Mutating a minibinder against a Branchiostoma zinc finger SWIM protein

The binder covered a mostly helical surface near the N terminus of the zinc finger SWIM domain-containing protein 7-like from Branchiostoma. Leucines, valines and alanines lay there among polar and charged side chains, several of them acidic. The 81-residue minibinder met this surface with its first and third helices. All structures and binding outcomes described here were computed, not measured.

Target sequence, possibly one domain of the protein: MASGQLGTVATQLLLEVKHLYSRNSYLSDDLLSALQDVFGTSLLASLDIVDRKGVTHVTCPSGRHLYLVVGSSGRLYTCLPSGLYCPCSFFTYATLMRGESLVCKHVLAVQLSQAMGTFQHLTVSDEELVGLLMNKDTAQ

Starting binder: SADAVVLKLLKLFVKVLKMAETTKNKKVVMKKAKEVQEKMKKKYEELKKEKGEESSYSITLLAVLIKLAKDFIKELEEAQQ

Folding the sequences together gives this model.
Amino acid sequence: MASGQLGTVATQLLLEVKHLYSRNSYLSDDLLSALQDVFGTSLLASLDIVDRKGVTHVTCPSGRHLYLVVGSSGRLYTCLPSGLYCPCSFFTYATLMRGESLVCKHVLAVQLSQAMGTFQHLTVSDEELVGLLMNKDTAQ
Amino acid sequence: SADAVVLKLLKLFVKVLKMAETTKNKKVVMKKAKEVQEKMKKKYEELKKEKGEESSYSITLLAVLIKLAKDFIKELEEAQQ
Repeated sequence: MASGQLGTVATQLLLEVKHLYSRNSYLSDDLLSALQDVFGTSLLASLDIVDRKGVTHVTCPSGRHLYLVVGSSGRLYTCLPSGLYCPCSFFTYATLMRGESLVCKHVLAVQLSQAMGTFQHLTVSDEELVGLLMNKDTAQ
Repeated sequence: SADAVVLKLLKLFVKVLKMAETTKNKKVVMKKAKEVQEKMKKKYEELKKEKGEESSYSITLLAVLIKLAKDFIKELEEAQQ
């Protein structure tokens, strides 16, 4: 199976996004084409989220962190850094249950925002961060 | 530019990896993987002669891709034993 190699290519391509975006402040057609070949249908939706500044990196004094992603409907998804977790139905069915896709559009949006340096930033209290974890939006 | 050529080689390698998921004929996949690897090695050597910070990033990406292609070809060879 070629899935392990494809996963490593995906990681390297995200590093290339970081490199090229830091120099050019745009994603070239060649880079977008490569991203599409690797990430498939998740790419366009994830770029829309990034373009709308829909990814917020949330930190708290204890050093914990998470990512809030605003979906197309305006719904908030809480994405966890350690498990590459997203509560959306795509992540649940395609990634967790079927093992068929590398990442969902919400996780990819987090990865692209990190590579491009385009996160919104929010500092909250430790109690507020726990609240976000306990009150997370989930896909129906 | 060197970045564009390296990205095109990356895309060729991704195509080979995806072809392996759907094609029963592993010899065809291995032949194409070796062809792509050779193209990557040629570009790698060209970029090493040009040494610079910009070339360094392209050289690093190619080195990883060449290693992945080598490992993939080895997996295909072992599967044919």

Each mutant was built on the baseline, meaning the best design up to that point, and compared with it.

1. F13->L changed a residue on the binder's first helix that rested against target V9. The modelled interface afterwards was about as stable as before, and the baseline stayed. The leucine held no steady contact and binder V14 left target L6, while the binder's N terminus gained backbone hydrogen bonds to target E16 and H19. The ring's contact was apparently dispensable, or else compensated.

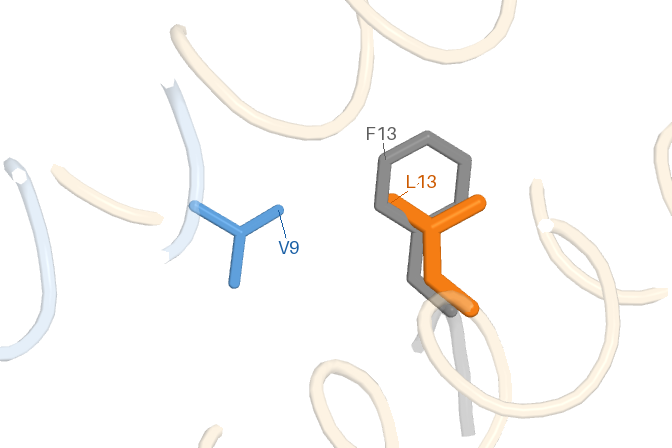
F13->L near target V9, with the old side chain in gray, the new one in orange and target residues in blue. Here and below, any dashes link polar atoms that lie close in one sampled model; the text follows the consensus of the predictions, so the two can differ.

2. K11->W replaced a first-helix lysine that lay across target S33 and A34, hydrogen-bonded to S33 and formed a salt bridge with target D37. The predicted effect on binding was strongly unfavorable, and the mutation was dropped. The mutant could not be placed reliably on the target. Tryptophan probably failed both by removing the charge that paired with D37 and by putting a rigid ring where a flexible chain had fitted.

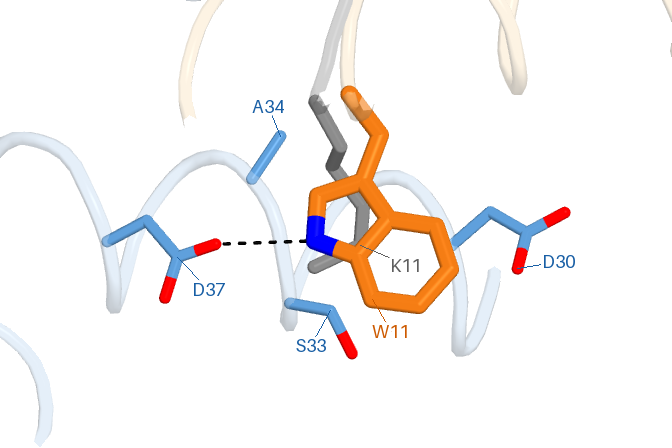
K11->W with target D30, S33, A34 and D37.

3. A4->L enlarged a first-helix residue that only grazed target D30. It was predicted to have a neutral influence on binding and was not kept. The leucine did settle against D30, while binder L61 lost contact with target E16. A hydrocarbon side chain presumably had little to gain beside a carboxylate.

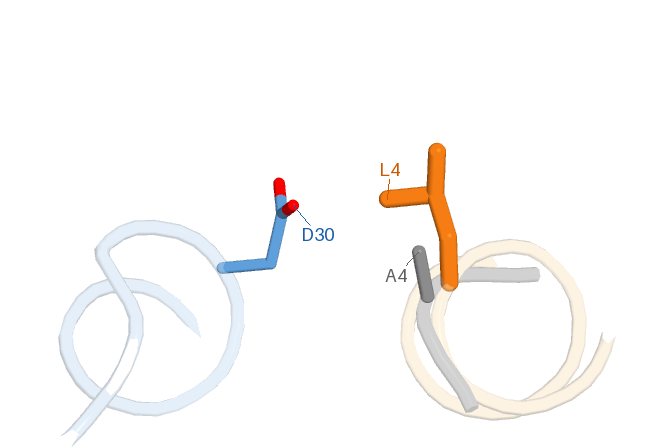
A4->L beside target D30.

4. K8->L, one helical turn along, removed a lysine that just reached target D30. The computed interface was about as stable as before, so the baseline stood. The leucine found no lasting partner, and binder L61 again left target E16. The lysine's charge seemed to have contributed little from that peripheral position.

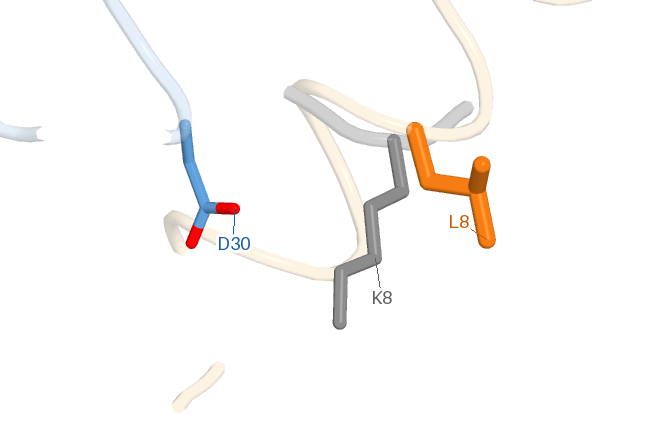
K8->L beside target D30.

5. L17->Q altered a first-helix leucine nestled against target A2, Q5 and L6. Its expected effect on binding was severely unfavorable, and leucine was retained. No dependable binding mode emerged. Glutamine is of broadly similar size, so polarity was the likelier problem: an amide would have to give up water to sit against the nonpolar A2 and L6.

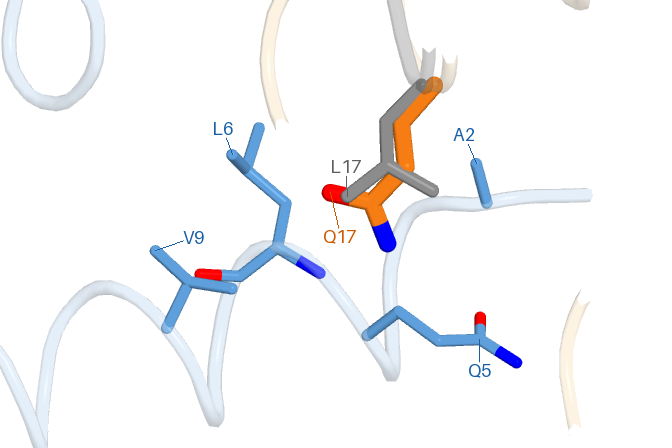
L17->Q overlaid on the baseline pose, with target A2, Q5, L6 and V9.

6. K11->R exchanged the lysine that contacted target S33, A34 and D37 for the other strongly basic residue. The change was predicted to favor binding, and this mutant became the baseline. Arginine kept the salt bridge and the packing on S33 and A34, and now also lay against D37, although the hydrogen bond to S33 was gone. Its broad guanidinium group probably engaged the carboxylate more fully, while preserving the charge and flexibility that tryptophan lacked.

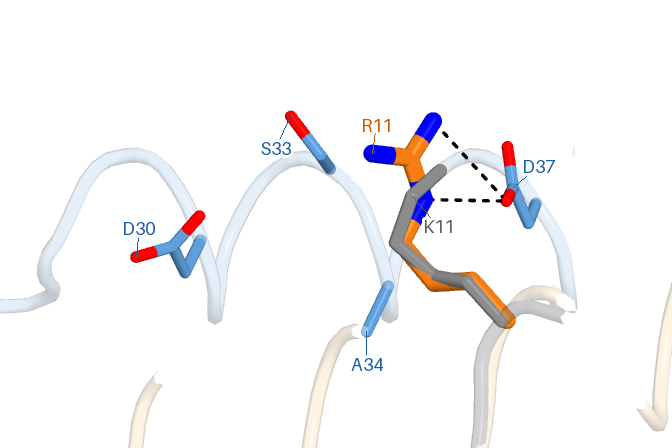
K11->R with target D30, S33, A34 and D37.

7. L7->E/L76->F changed a first-helix leucine lying on target D30 and L31, together with a third-helix leucine that had no regular target contact. The interface was predicted to be far less stable, and neither mutation was kept. The complex had no well-defined arrangement. I suspected the glutamate, which would bring negative charge up to D30 and take a hydrophobic partner from L31, but the two mutations were not separated.

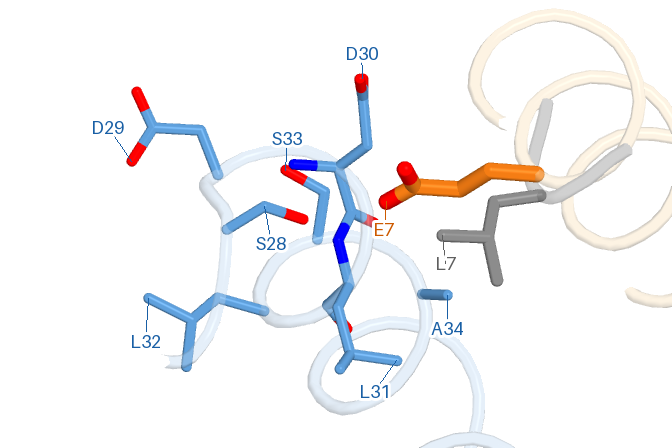
L7->E overlaid on the baseline pose, with the target stretch from S28 to A34.

8. V14->N/L68->R touched both binding helices: V14 sat against target L6, D37 and V38, and L68 against target Q5 and T8. The computed effect on binding was highly unfavorable, and the pair was discarded. The mutant's position on the target was left uncertain. Asparagine would put a polar group against L6 and V38, and arginine a long charged chain where leucine had packed. Either could have been responsible, or both.

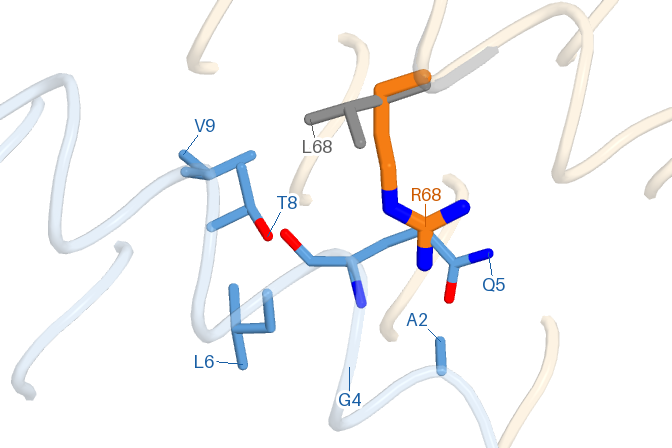
L68->R overlaid on the baseline pose, with target A2, G4, Q5, L6, T8 and V9.

9. E54->D shortened an acidic third-helix residue that only brushed target R23. Its modelled influence on binding was neutral, and glutamate stayed. The aspartate made no persistent contact, presumably because it fell short of the arginine. With so marginal an interaction in this baseline, there was probably little to lose.

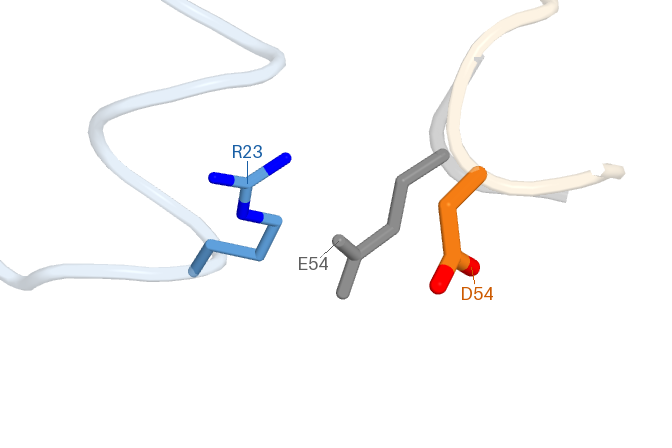
E54->D near target R23.

10. L65->F enlarged a third-helix leucine at the limit of contact with target V9. The resulting interface was predicted to be much less stable, and the baseline was unchanged. The ring did reach target V9 and Q12, and binder A2 and Y57 gained hydrogen bonds to target E16. However, binder L10 came off V9 and binder D3 moved away from target E16 and L20. The ring may have acted as a wedge, making its own contacts at the expense of the existing fit.

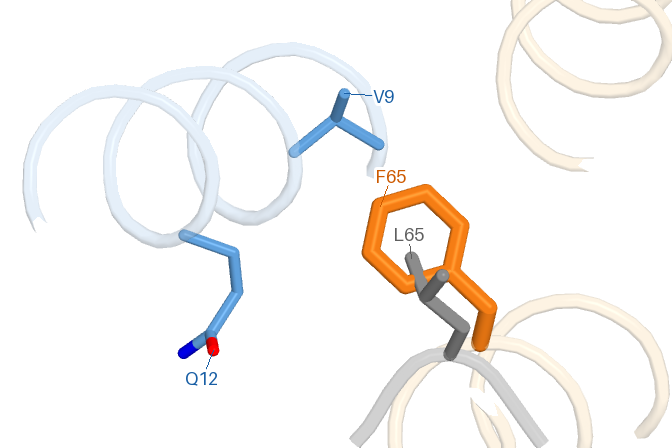
L65->F with target V9 and Q12.

11. F72->Y added a hydroxyl to a third-helix ring that rested on target A2 and Q5. The predicted effect on binding was essentially nil, so phenylalanine remained. Tyrosine covered the same residues, although binder L68 lost touch with Q5. The ring seemed to supply the packing, with the hydroxyl tolerated but finding no partner on the target.

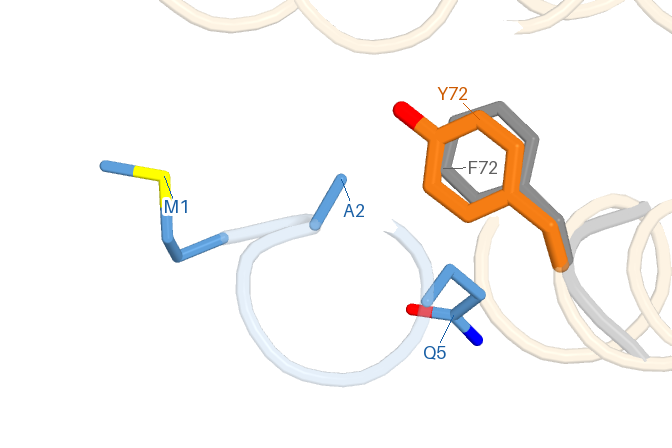
F72->Y with target M1, A2 and Q5.

12. A4->I/E54->M changed two peripheral binder residues, which grazed target D30 and R23 respectively. Together they were predicted to disfavor binding and were not adopted. Isoleucine still hardly reached D30, and methionine had no steady contact. Binder L7 lost target L31 and binder D3 left target E16 and L20, while binder A2 gained a backbone hydrogen bond to E16 and binder L10 met target L13. The first helix may have shifted, perhaps because β-branched isoleucine suits a helix less well, but the loss of charge at position 54 could also have mattered.

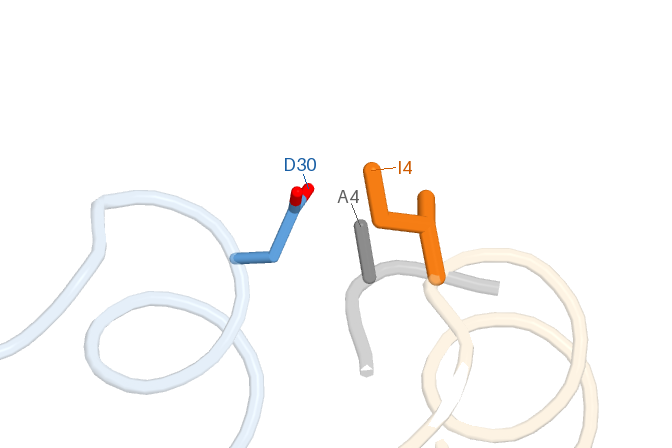
A4->I beside target D30.

13. L7->F/L76->K replaced the binder leucine on target D30 and L31, along with the third-helix leucine that had no steady target contact. The modelled interface was less stable, and both leucines were kept. Phenylalanine retained the old partners and extended to target E16, while the lysine made no lasting contact. Binder L10 gained target L13 and binder Y57 hydrogen-bonded to E16, but binder D3 moved off E16 and target L20. The larger ring may have displaced the start of the helix, though the lysine could have affected the binder's own fold.

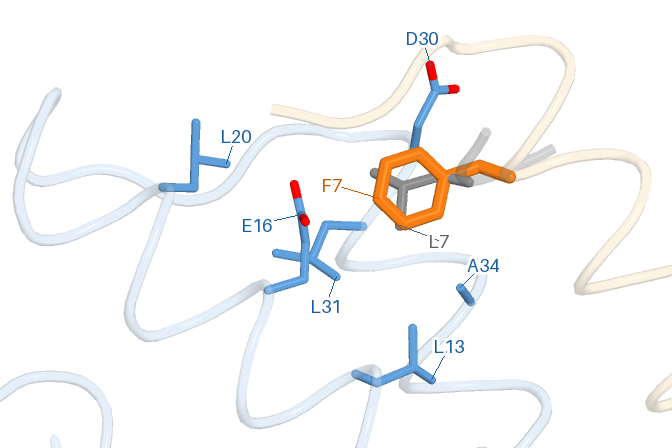
L7->F with target L13, E16, L20, D30, L31 and A34.

14. D3->T/D71->E changed two binder aspartates. D3, on the first helix, lay against target L20, close to the like charge of target E16, and in this baseline formed a salt bridge with target R23. D71, on the third helix, had no regular target contact. The predicted effect on binding was favorable, and the pair was carried forward as the new baseline. Threonine kept the L20 contact and gave up both charge interactions, while the glutamate just reached target Q5. Relief of the repulsion from E16 plausibly outweighed the lost salt bridge, although neither mutation was tested alone.

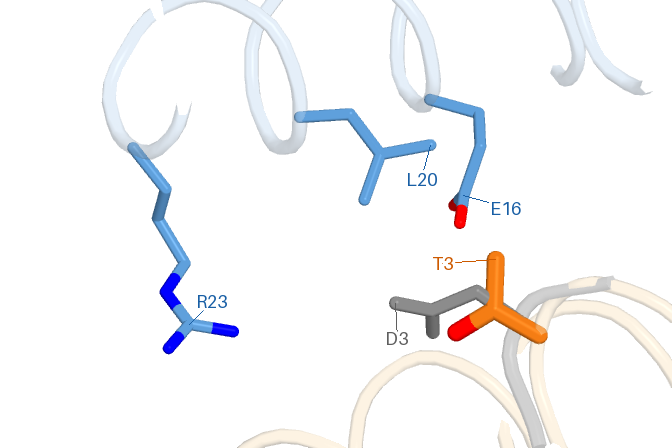
D3->T with target E16, L20 and R23.

15. F13->L was tried on the new baseline, where the binder's phenylalanine still lay on target V9. Its influence on binding was again computed to be neutral, and it was not kept. The leucine had no steady contact, and target L6 lost binder V14 but gained binder K18. The same result in two backgrounds suggested that the ring was not essential.

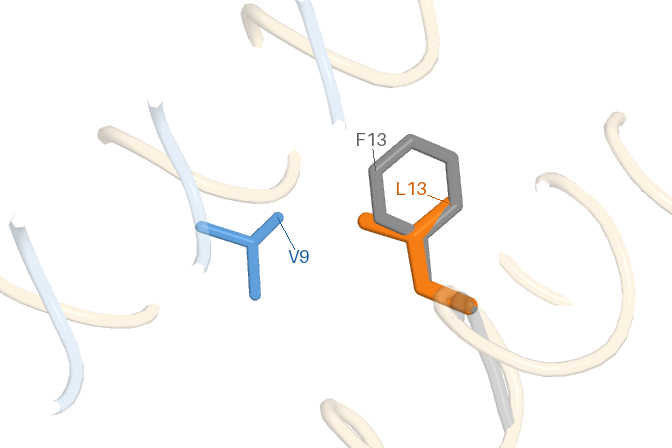
F13->L near target V9.

16. R11->Y/L68->V replaced the binder arginine that covered target S33, A34 and D37 and paired with the last of these, and shortened the binder leucine on target Q5 and T8. The interface was expected to be far less stable, and the baseline held. No convincing bound arrangement was found. Tyrosine removed the positive charge, as tryptophan had, which might have been enough, but valine could also have left a gap over Q5 and T8.

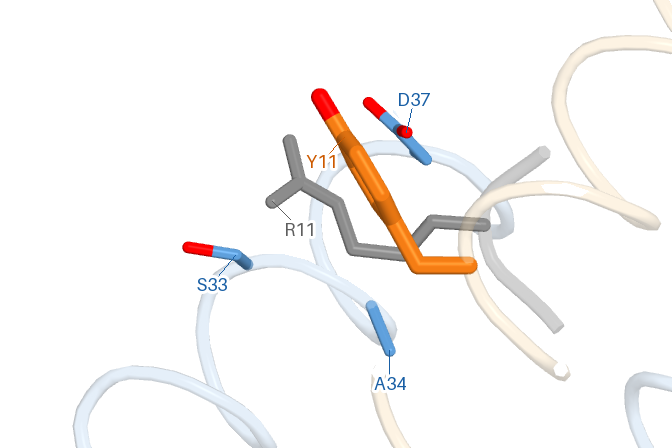
R11->Y with target S33, A34 and D37.

The best design overall was mutant 14, which differed from the start by D3->T/K11->R/D71->E. Its predicted binding was far better than that of the starting binder, and its interface was modelled with confidence. In that model, target R23 formed a salt bridge with binder E54.

Final binder: SATAVVLKLLRLFVKVLKMAETTKNKKVVMKKAKEVQEKMKKKYEELKKEKGEESSYSITLLAVLIKLAKEFIKELEEAQQ

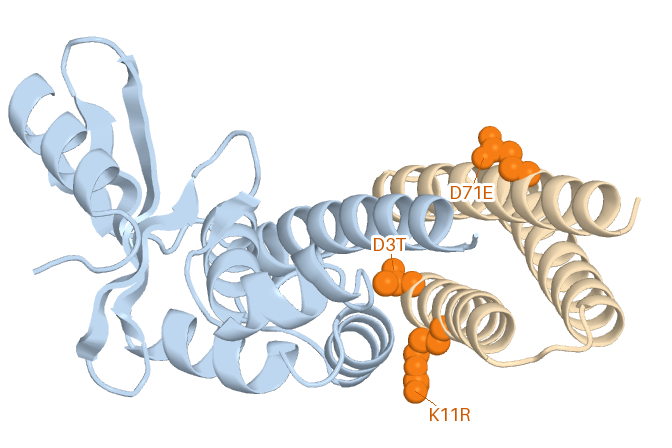
The whole final complex, with the target in pale blue, the binder in pale orange and the side chains that differ from the start as orange spheres.

The predictions favored a binder whose first helix combined nonpolar packing with a well-placed positive charge. The clearest evidence was for leucine at binder position 17, against target A2, Q5 and L6, and a basic residue at position 11, preferably arginine, opposite target D37. Binder L7 on target D30 and L31, V14 on target L6 and V38, and L68 on target Q5 and T8 also looked worth keeping, though each was changed only in paired mutations. An uncharged threonine at position 3, near target E16 and L20, was favored in combination with glutamate at 71. Position 72 accepted either phenylalanine or tyrosine. Binder L10, K18, Y57, V64 and E75 also contacted the target but were never varied.

The predictions argued against aromatic residues at position 11, a ring at 65 and polar residues in the nonpolar contacts, and more tentatively against a ring at 7 or acidic side chains near target E16 and D30. Leucine at peripheral positions 4 and 8 brought no predicted gain. This surface appeared to reward matched charge and a close fit more than added bulk.